User: What is the target?

Model: It is Avd, a bacterial diversity-generating retroelement protein. The site is a helical surface rich in charged side chains.

User: Here are the starting sequences.

Target: MKESPIFVKTYDYTKWLLEHTIKFPKSQRFVMAKRVEEAALNFHDLLLLAVKEDKDKKAVLNQASFELERLKHYMRLCKDLNIISLNQYEFSSKEIVGIGRLLGGWLKKLQ

Minibinder: DEEDFDFDNEDDLDIDDPEVFDALISSIFALIRRIGPRGDRIRAALLYLQENDEDYNSPEFFRALLRLRRAAKRAAA

The predicted pose of the binder on its target:
Amino acid sequence: MKESPIFVKTYDYTKWLLEHTIKFPKSQRFVMAKRVEEAALNFHDLLLLAVKEDKDKKAVLNQASFELERLKHYMRLCKDLNIISLNQYEFSSKEIVGIGRLLGGWLKKLQ
Amino acid sequence: DEEDFDFDNEDDLDIDDPEVFDALISSIFALIRRIGPRGDRIRAALLYLQENDEDYNSPEFFRALLRLRRAAKRAAA
Repeated sequence: MKESPIFVKTYDYTKWLLEHTIKFPKSQRFVMAKRVEEAALNFHDLLLLAVKEDKDKKAVLNQASFELERLKHYMRLCKDLNIISLNQYEFSSKEIVGIGRLLGGWLKKLQ
Repeated sequence: DEEDFDFDNEDDLDIDDPEVFDALISSIFALIRRIGPRGDRIRAALLYLQENDEDYNSPEFFRALLRLRRAAKRAAA
């Protein structure tokens, strides 16, 4: 069975993110690092739930879409506050868009 | 290395293919890096598009990326 691209990209992005939030300035670890980590992990959890839930799959994926949107906004804030570099933000931004496209495709199939 | 897709012929591109999208985005960033500081306006436009578009699957979003790639190619020439 082939791995679904959305799960592969989500796992890889989450791993990348956690490797970088460890390096956030101490003053931001309890707020910004927590916020981005929670959004990414919540997103991944909701994808896992959507696979297992047949009845409410669309509602679960819409909630995942919200978590991805939260993550996008928090990562932009991290860039604006110089917590991450522009290069790190560029990588994050393109990965979030790619994951968002895969999520949108999944949602289209459920309509 | 070289891209697997011909982004100069958009009629042959499957905009729903994740590999096409990944290659397009990577191509744009690669071109921007080759231009250096002169690519900063294109970089800002790319980031703005990603930050503010609510439908990443729309043909309009994909065409906007293609326009940015063409601008980056012209600047790199």

How do they meet?

Model: The binder's helices and loops lie against a patch including the target's K72, R76, Y89, E90, K94, V97 and R101. All structures and outcomes here are computed, not measured. Changes are always in the binder; K9 and residues numbered 69 upward are the target's.

User: The first step combines D22S, E51I and F61Y. D22 in helix 1 pairs with K9, E51 in helix 2 binds K72, R76 and Y89, and F61 in helix 3 touches V97. Does this undermine predicted binding?

Model: Yes, severely, and no reliable pose emerges. Removing acids that pair with basic residues may be responsible. The starting design remains the incumbent.

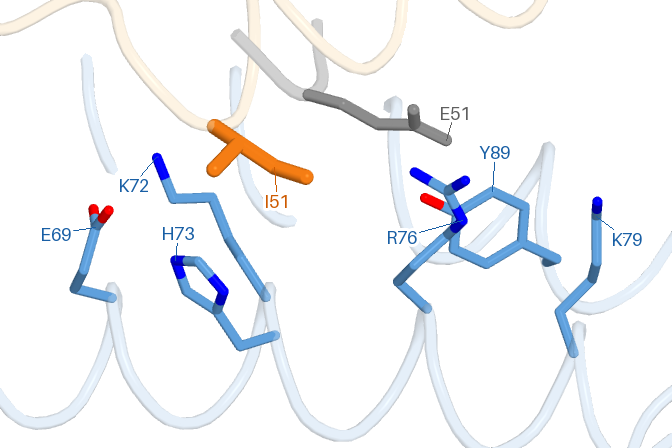
E51I is shown near target K72, R76 and Y89, with the old side chain gray, the new orange and target residues blue. These views use one predicted model apiece and draw its polar contacts as dashes; the text goes by what most predictions agree on, which may be fewer bonds.

User: Rate D12G with F21V: helps, hurts or neutral? Loop residue D12 has no lasting partner; F21 in helix 1 covers V97, G98 and R101.

Model: It helps in the prediction, and both changes carry forward. G12 stays free and V21 keeps only R101. D22 switches from K9 to K94 and I25 reaches V97, so the smaller side chain may let helix 1 settle differently.

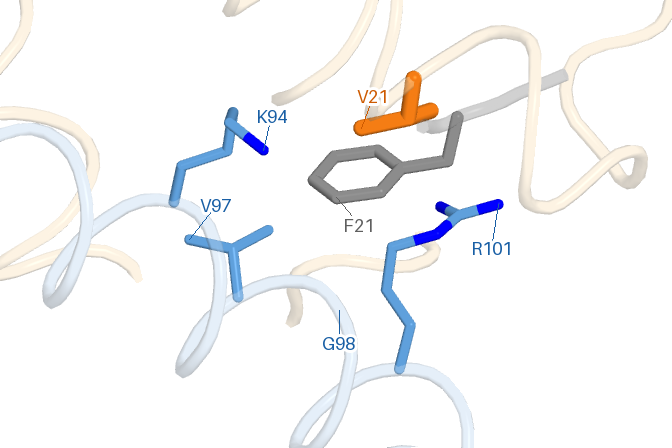
F21V is shown with target V97, G98 and R101.

User: Loop residue D17 grazes R101, and F61 rests against V97. Is the target predicted to be bound less tightly after D17S and F61H?

Model: Yes, much less tightly. S17 loses touch, H61 only brushes V97 and R101, and N57 loses a hydrogen bond to R101. Polar histidine probably suits valine poorly.

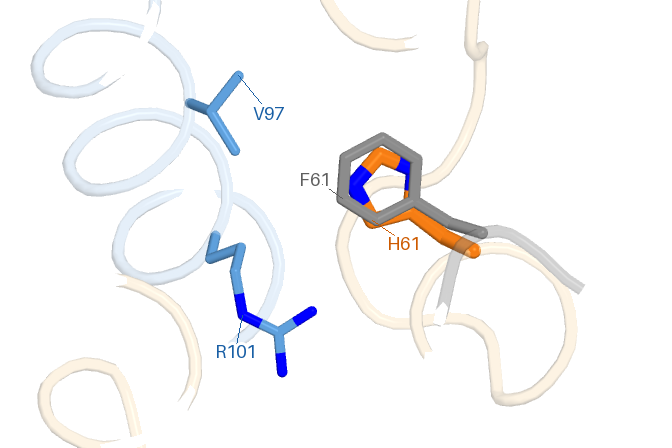
F61H is shown with target V97 and R101.

User: Should I25E, L47W and Y56E bind worse than the incumbent? I25 in helix 1 touches K94 and V97, and L47 in helix 2 meets Y89. Loop residue Y56 hydrogen-bonds to K72 and spans V97, G100 and R101.

Model: Yes, far worse by prediction, with no dependable pose. Charges around V97 or tryptophan's bulk could be responsible.

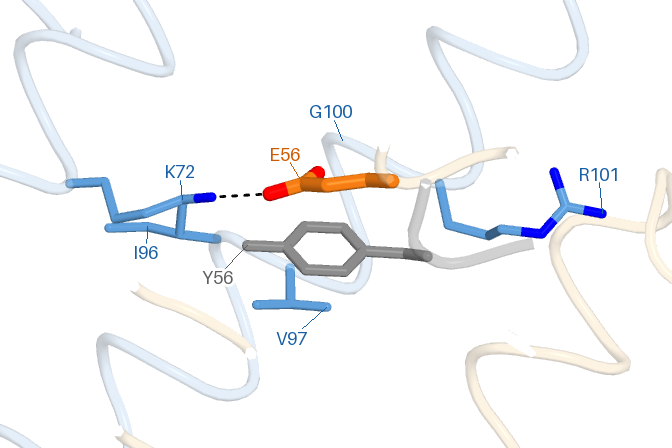
Y56E is shown with target K72, V97, G100 and R101.

User: Do D1S, I35A and Q50L hurt predicted binding? D1 at the terminus and I35 in helix 1 lack steady partners. Q50 in helix 2 hydrogen-bonds to S93 and the K94 backbone, and touches V97.

Model: No, they help, and this becomes the incumbent. S1 and A35 remain unengaged. L50 gives up the hydrogen bonds but still meets S93 and V97, suggesting that nonpolar contact matters more here.

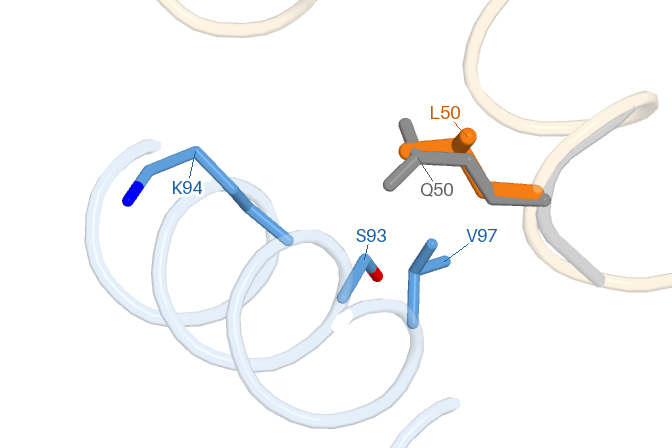
Q50L is shown with target S93, K94 and V97.

User: F29 in helix 1 leans on E90, and F61 on V97. Do F29Y and F61Y undermine the incumbent's predicted binding?

Model: Yes, they undermine it. Y29 keeps E90, but Y61 hardly reaches V97, and I25 loses it. The added hydroxyls may disturb that nonpolar cluster.

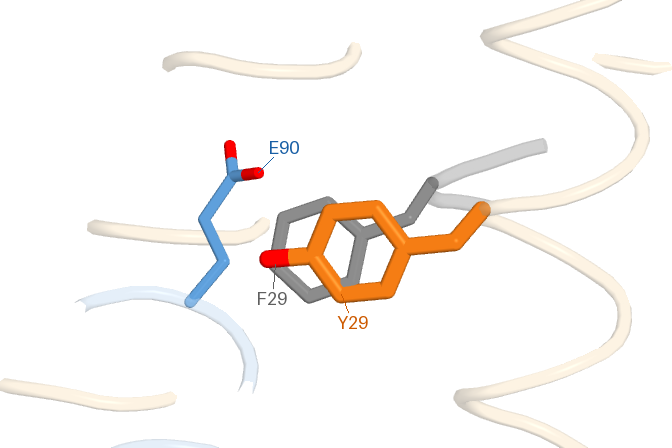
F29Y is shown with target E90.

User: How do I15F, L50I and D53E rate? In the loops, I15's backbone bonds to R101 and D53 skims K72; L50 contacts S93 and V97.

Model: They are predicted to help, and all carry forward. F15 and E53 behave like their predecessors. I50 keeps its contacts and adds a backbone hydrogen bond to K72, while E51 nestles against R76 and F62 meets R101. Isoleucine's branching may seat helix 2 better, though its share isn't isolated.

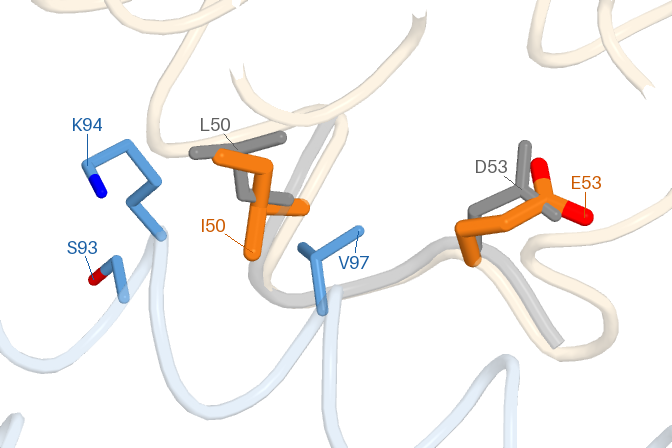
L50I and D53E are shown with target S93, K94 and V97.

User: Is predicted binding looser after I25E, I50L and E51T? I25 touches K94 and V97, I50 meets K72, S93 and V97, and E51 engages K72, R76 and Y89.

Model: Yes, looser. E25 keeps its neighbors, but L50 loses the K72 bond. T51 holds K72 and Y89 yet cannot form the R76 salt bridge, a plausible cost.

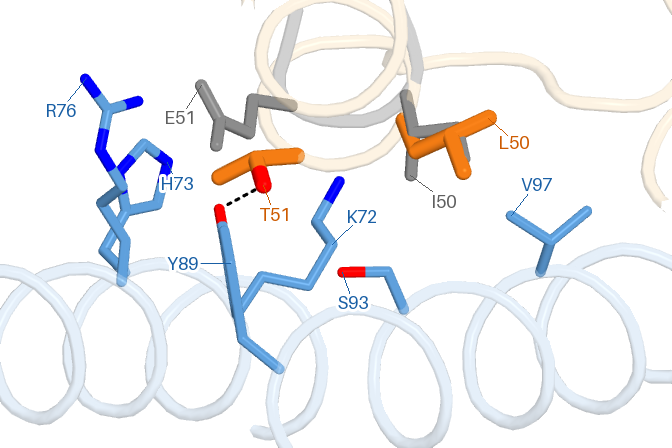
E51T and I50L are shown with target K72, R76, Y89, S93 and V97.

User: Should V21F, Y56F and F61M bind worse? V21 touches R101, Y56 stretches from K72 to R101, and F61 meets V97.

Model: Yes, the prediction is far worse. F21 regains V97 and G98, but I25 and M61 lose V97. F56 lacks the hydroxyl to bond with K72. Those losses probably outweigh the larger ring's reach.

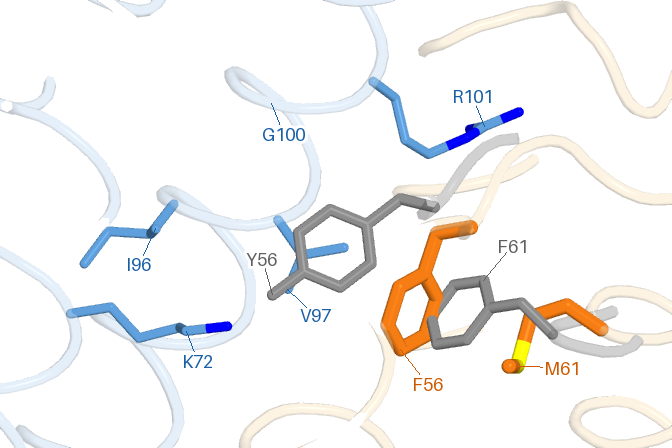
Y56F and F61M are shown with target K72, V97, G100 and R101.

User: Do R43M, L47Q and E53Y hurt? R43 in helix 2 touches L86 and pairs with E90, L47 meets Y89, and E53 grazes K72.

Model: No, predicted binding is essentially unchanged, and the incumbent stays. M43 keeps only L86, Y53 disengages, and E51 loses hydrogen bonds. Q47 retains Y89, reaches R76 and hydrogen-bonds to K79, which may compensate.

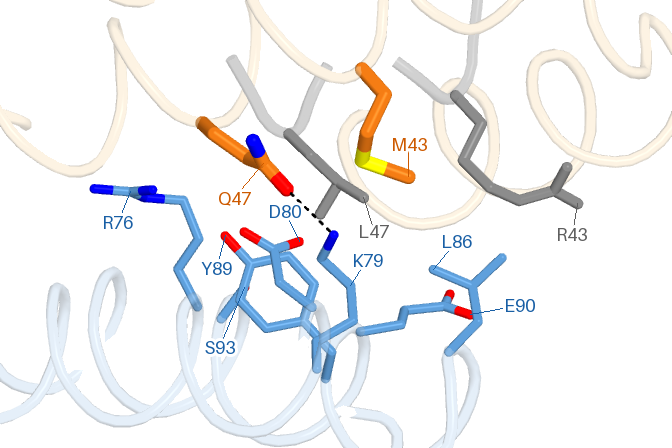
L47Q and R43M are shown with target R76, K79, L86, Y89 and E90.

User: D22 pairs with K94 near E95, L47 touches Y89, and F62 in helix 3 lies against R101. Do D22E, L47E and F62N undermine predicted binding?

Model: Yes, badly. E22 pairs with K9 instead, still near the like-charged E95. E47 pairs with K79, and N62 hydrogen-bonds to R101, while N57 loses a bond there. These polar links apparently cannot replace a ring against arginine.

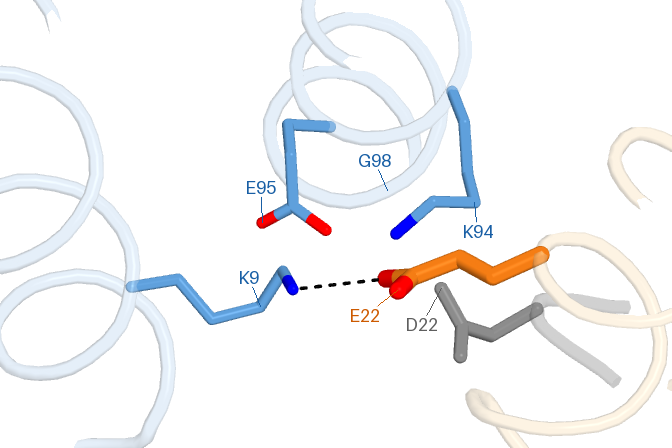
D22E is shown with target K9, K94, E95 and G98.

User: Rate P18A, V21H and Y56F. P18 in helix 1 brushes R101, V21 rests against it, and Y56 links it to K72.

Model: They hurt greatly in the prediction. A18 still brushes R101 and H21 hydrogen-bonds to it, but F62 loses it. F56 gains I96 while dropping K72, again suggesting the hydroxyl matters.

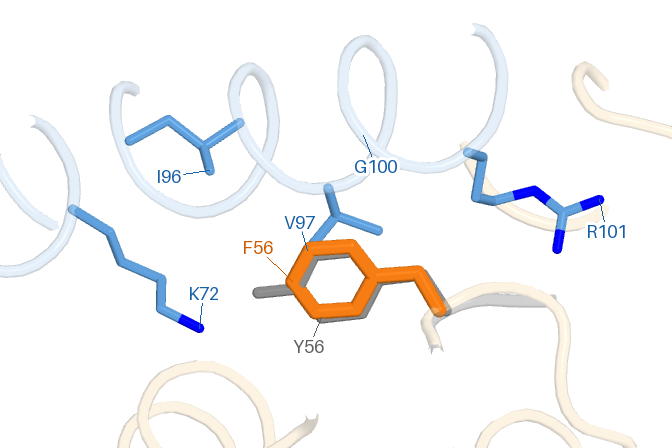
Y56F is shown with target K72, I96, V97, G100 and R101.

User: D17 skims R101, while V21 and F62 press against it. Is the predicted hold weaker after D17E, V21A and F62Y?

Model: Yes, weaker. All keep their contact, and Y62 adds a hydrogen bond to R101, so the contacts don't explain the decline.

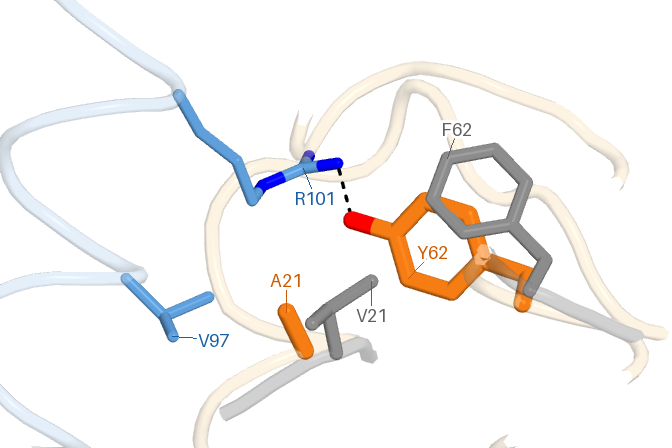
V21A and F62Y are shown with target V97 and R101.

User: L47 meets Y89, and F62 meets R101. Should L47V with F62Y bind worse?

Model: Yes, far worse in the prediction. V47 still touches Y89, and Y62 again bonds to R101. The shorter valine may fill the space poorly, but the contacts show no clear cause.

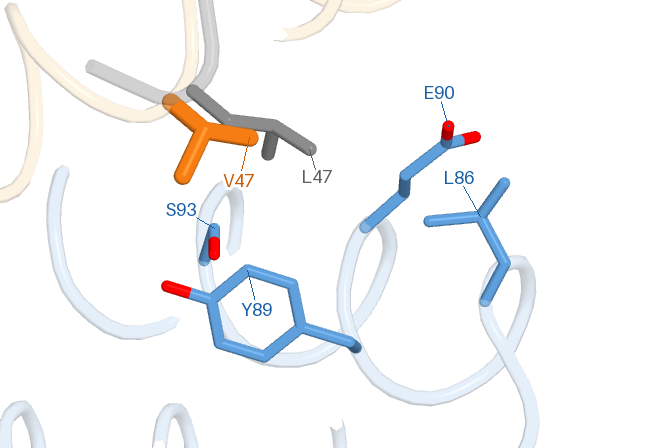
L47V is shown with target L86, Y89, E90 and S93.

User: Do I25V, R33S and L47K hurt? I25 touches K94 and V97, R33 in helix 1 pairs with E90, and L47 meets Y89.

Model: Yes, predicted binding falls sharply. V25 misses V97, S33 loses the salt bridge, and K47 keeps Y89 but brings positive charge near K79. Each could contribute.

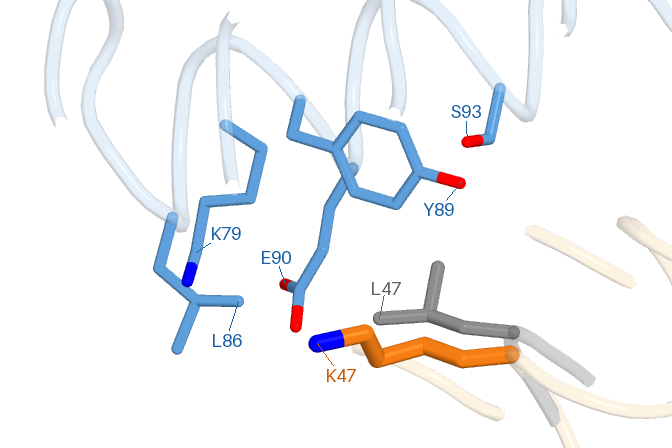
L47K is shown with target K79, Y89 and E90.

User: V21 touches R101, L47 Y89, and F61 V97. Do V21E, L47G and F61L undermine predicted binding?

Model: Yes, severely, leaving no trustworthy pose. Glycine removes the side chain facing Y89 and may destabilize helix 2, though the other changes could share the blame.

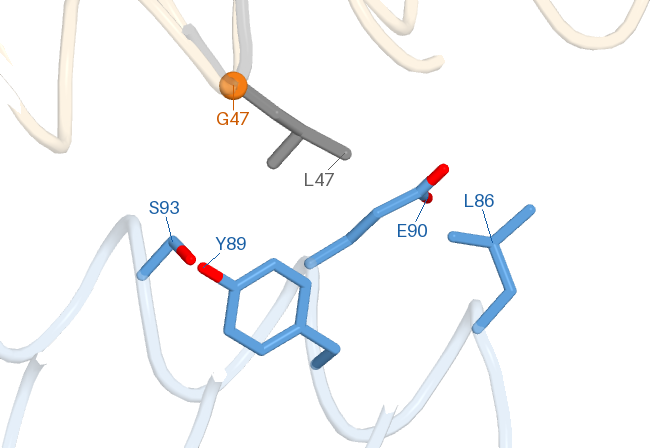
L47G, laid onto the earlier design's pose, is shown with target L86, Y89, E90 and S93.

User: Which design is best overall?

Model: The incumbent carrying D1S, D12G, I15F, F21V, I35A, Q50I and D53E. It is predicted to bind far better than the start, with a confidently modelled interface.

Final sequence: SEEDFDFDNEDGLDFDDPEVVDALISSIFALIRRAGPRGDRIRAALLYLIENEEDYNSPEFFRALLRLRRAAKRAAA

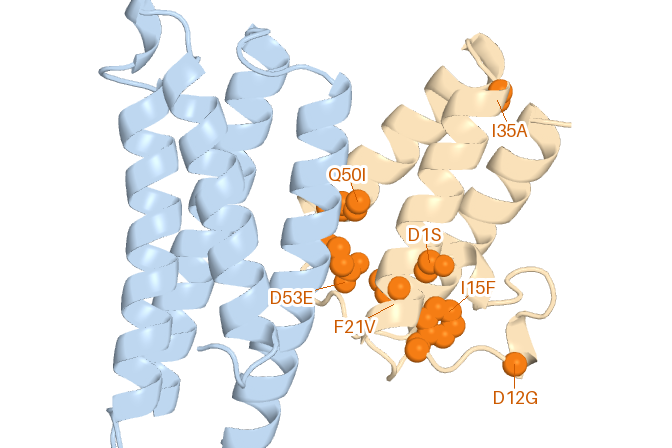
The final complex shows the target in pale blue and the binder in pale orange, with changed side chains as orange spheres.

User: What does this target want from a binder?

Model: The predictions favor nonpolar cover for the target's V97 from I25, I50 and F61, with compact V21 and aromatic F62 against R101. They favor tyrosine at 56, whose ring spans V97 to R101 while its hydroxyl reaches K72. Around these, E51 pairs with R76, D22 with K94, and R33 and R43 with E90. Leucine suits 47 beside Y89, although a glutamine variant keeps pace.

They disfavor replacing F61 or F62, removing Y56's hydroxyl or E51's charge, and placing small, charged or very bulky residues at 47. Because the changes come in groups, each preference remains an inference.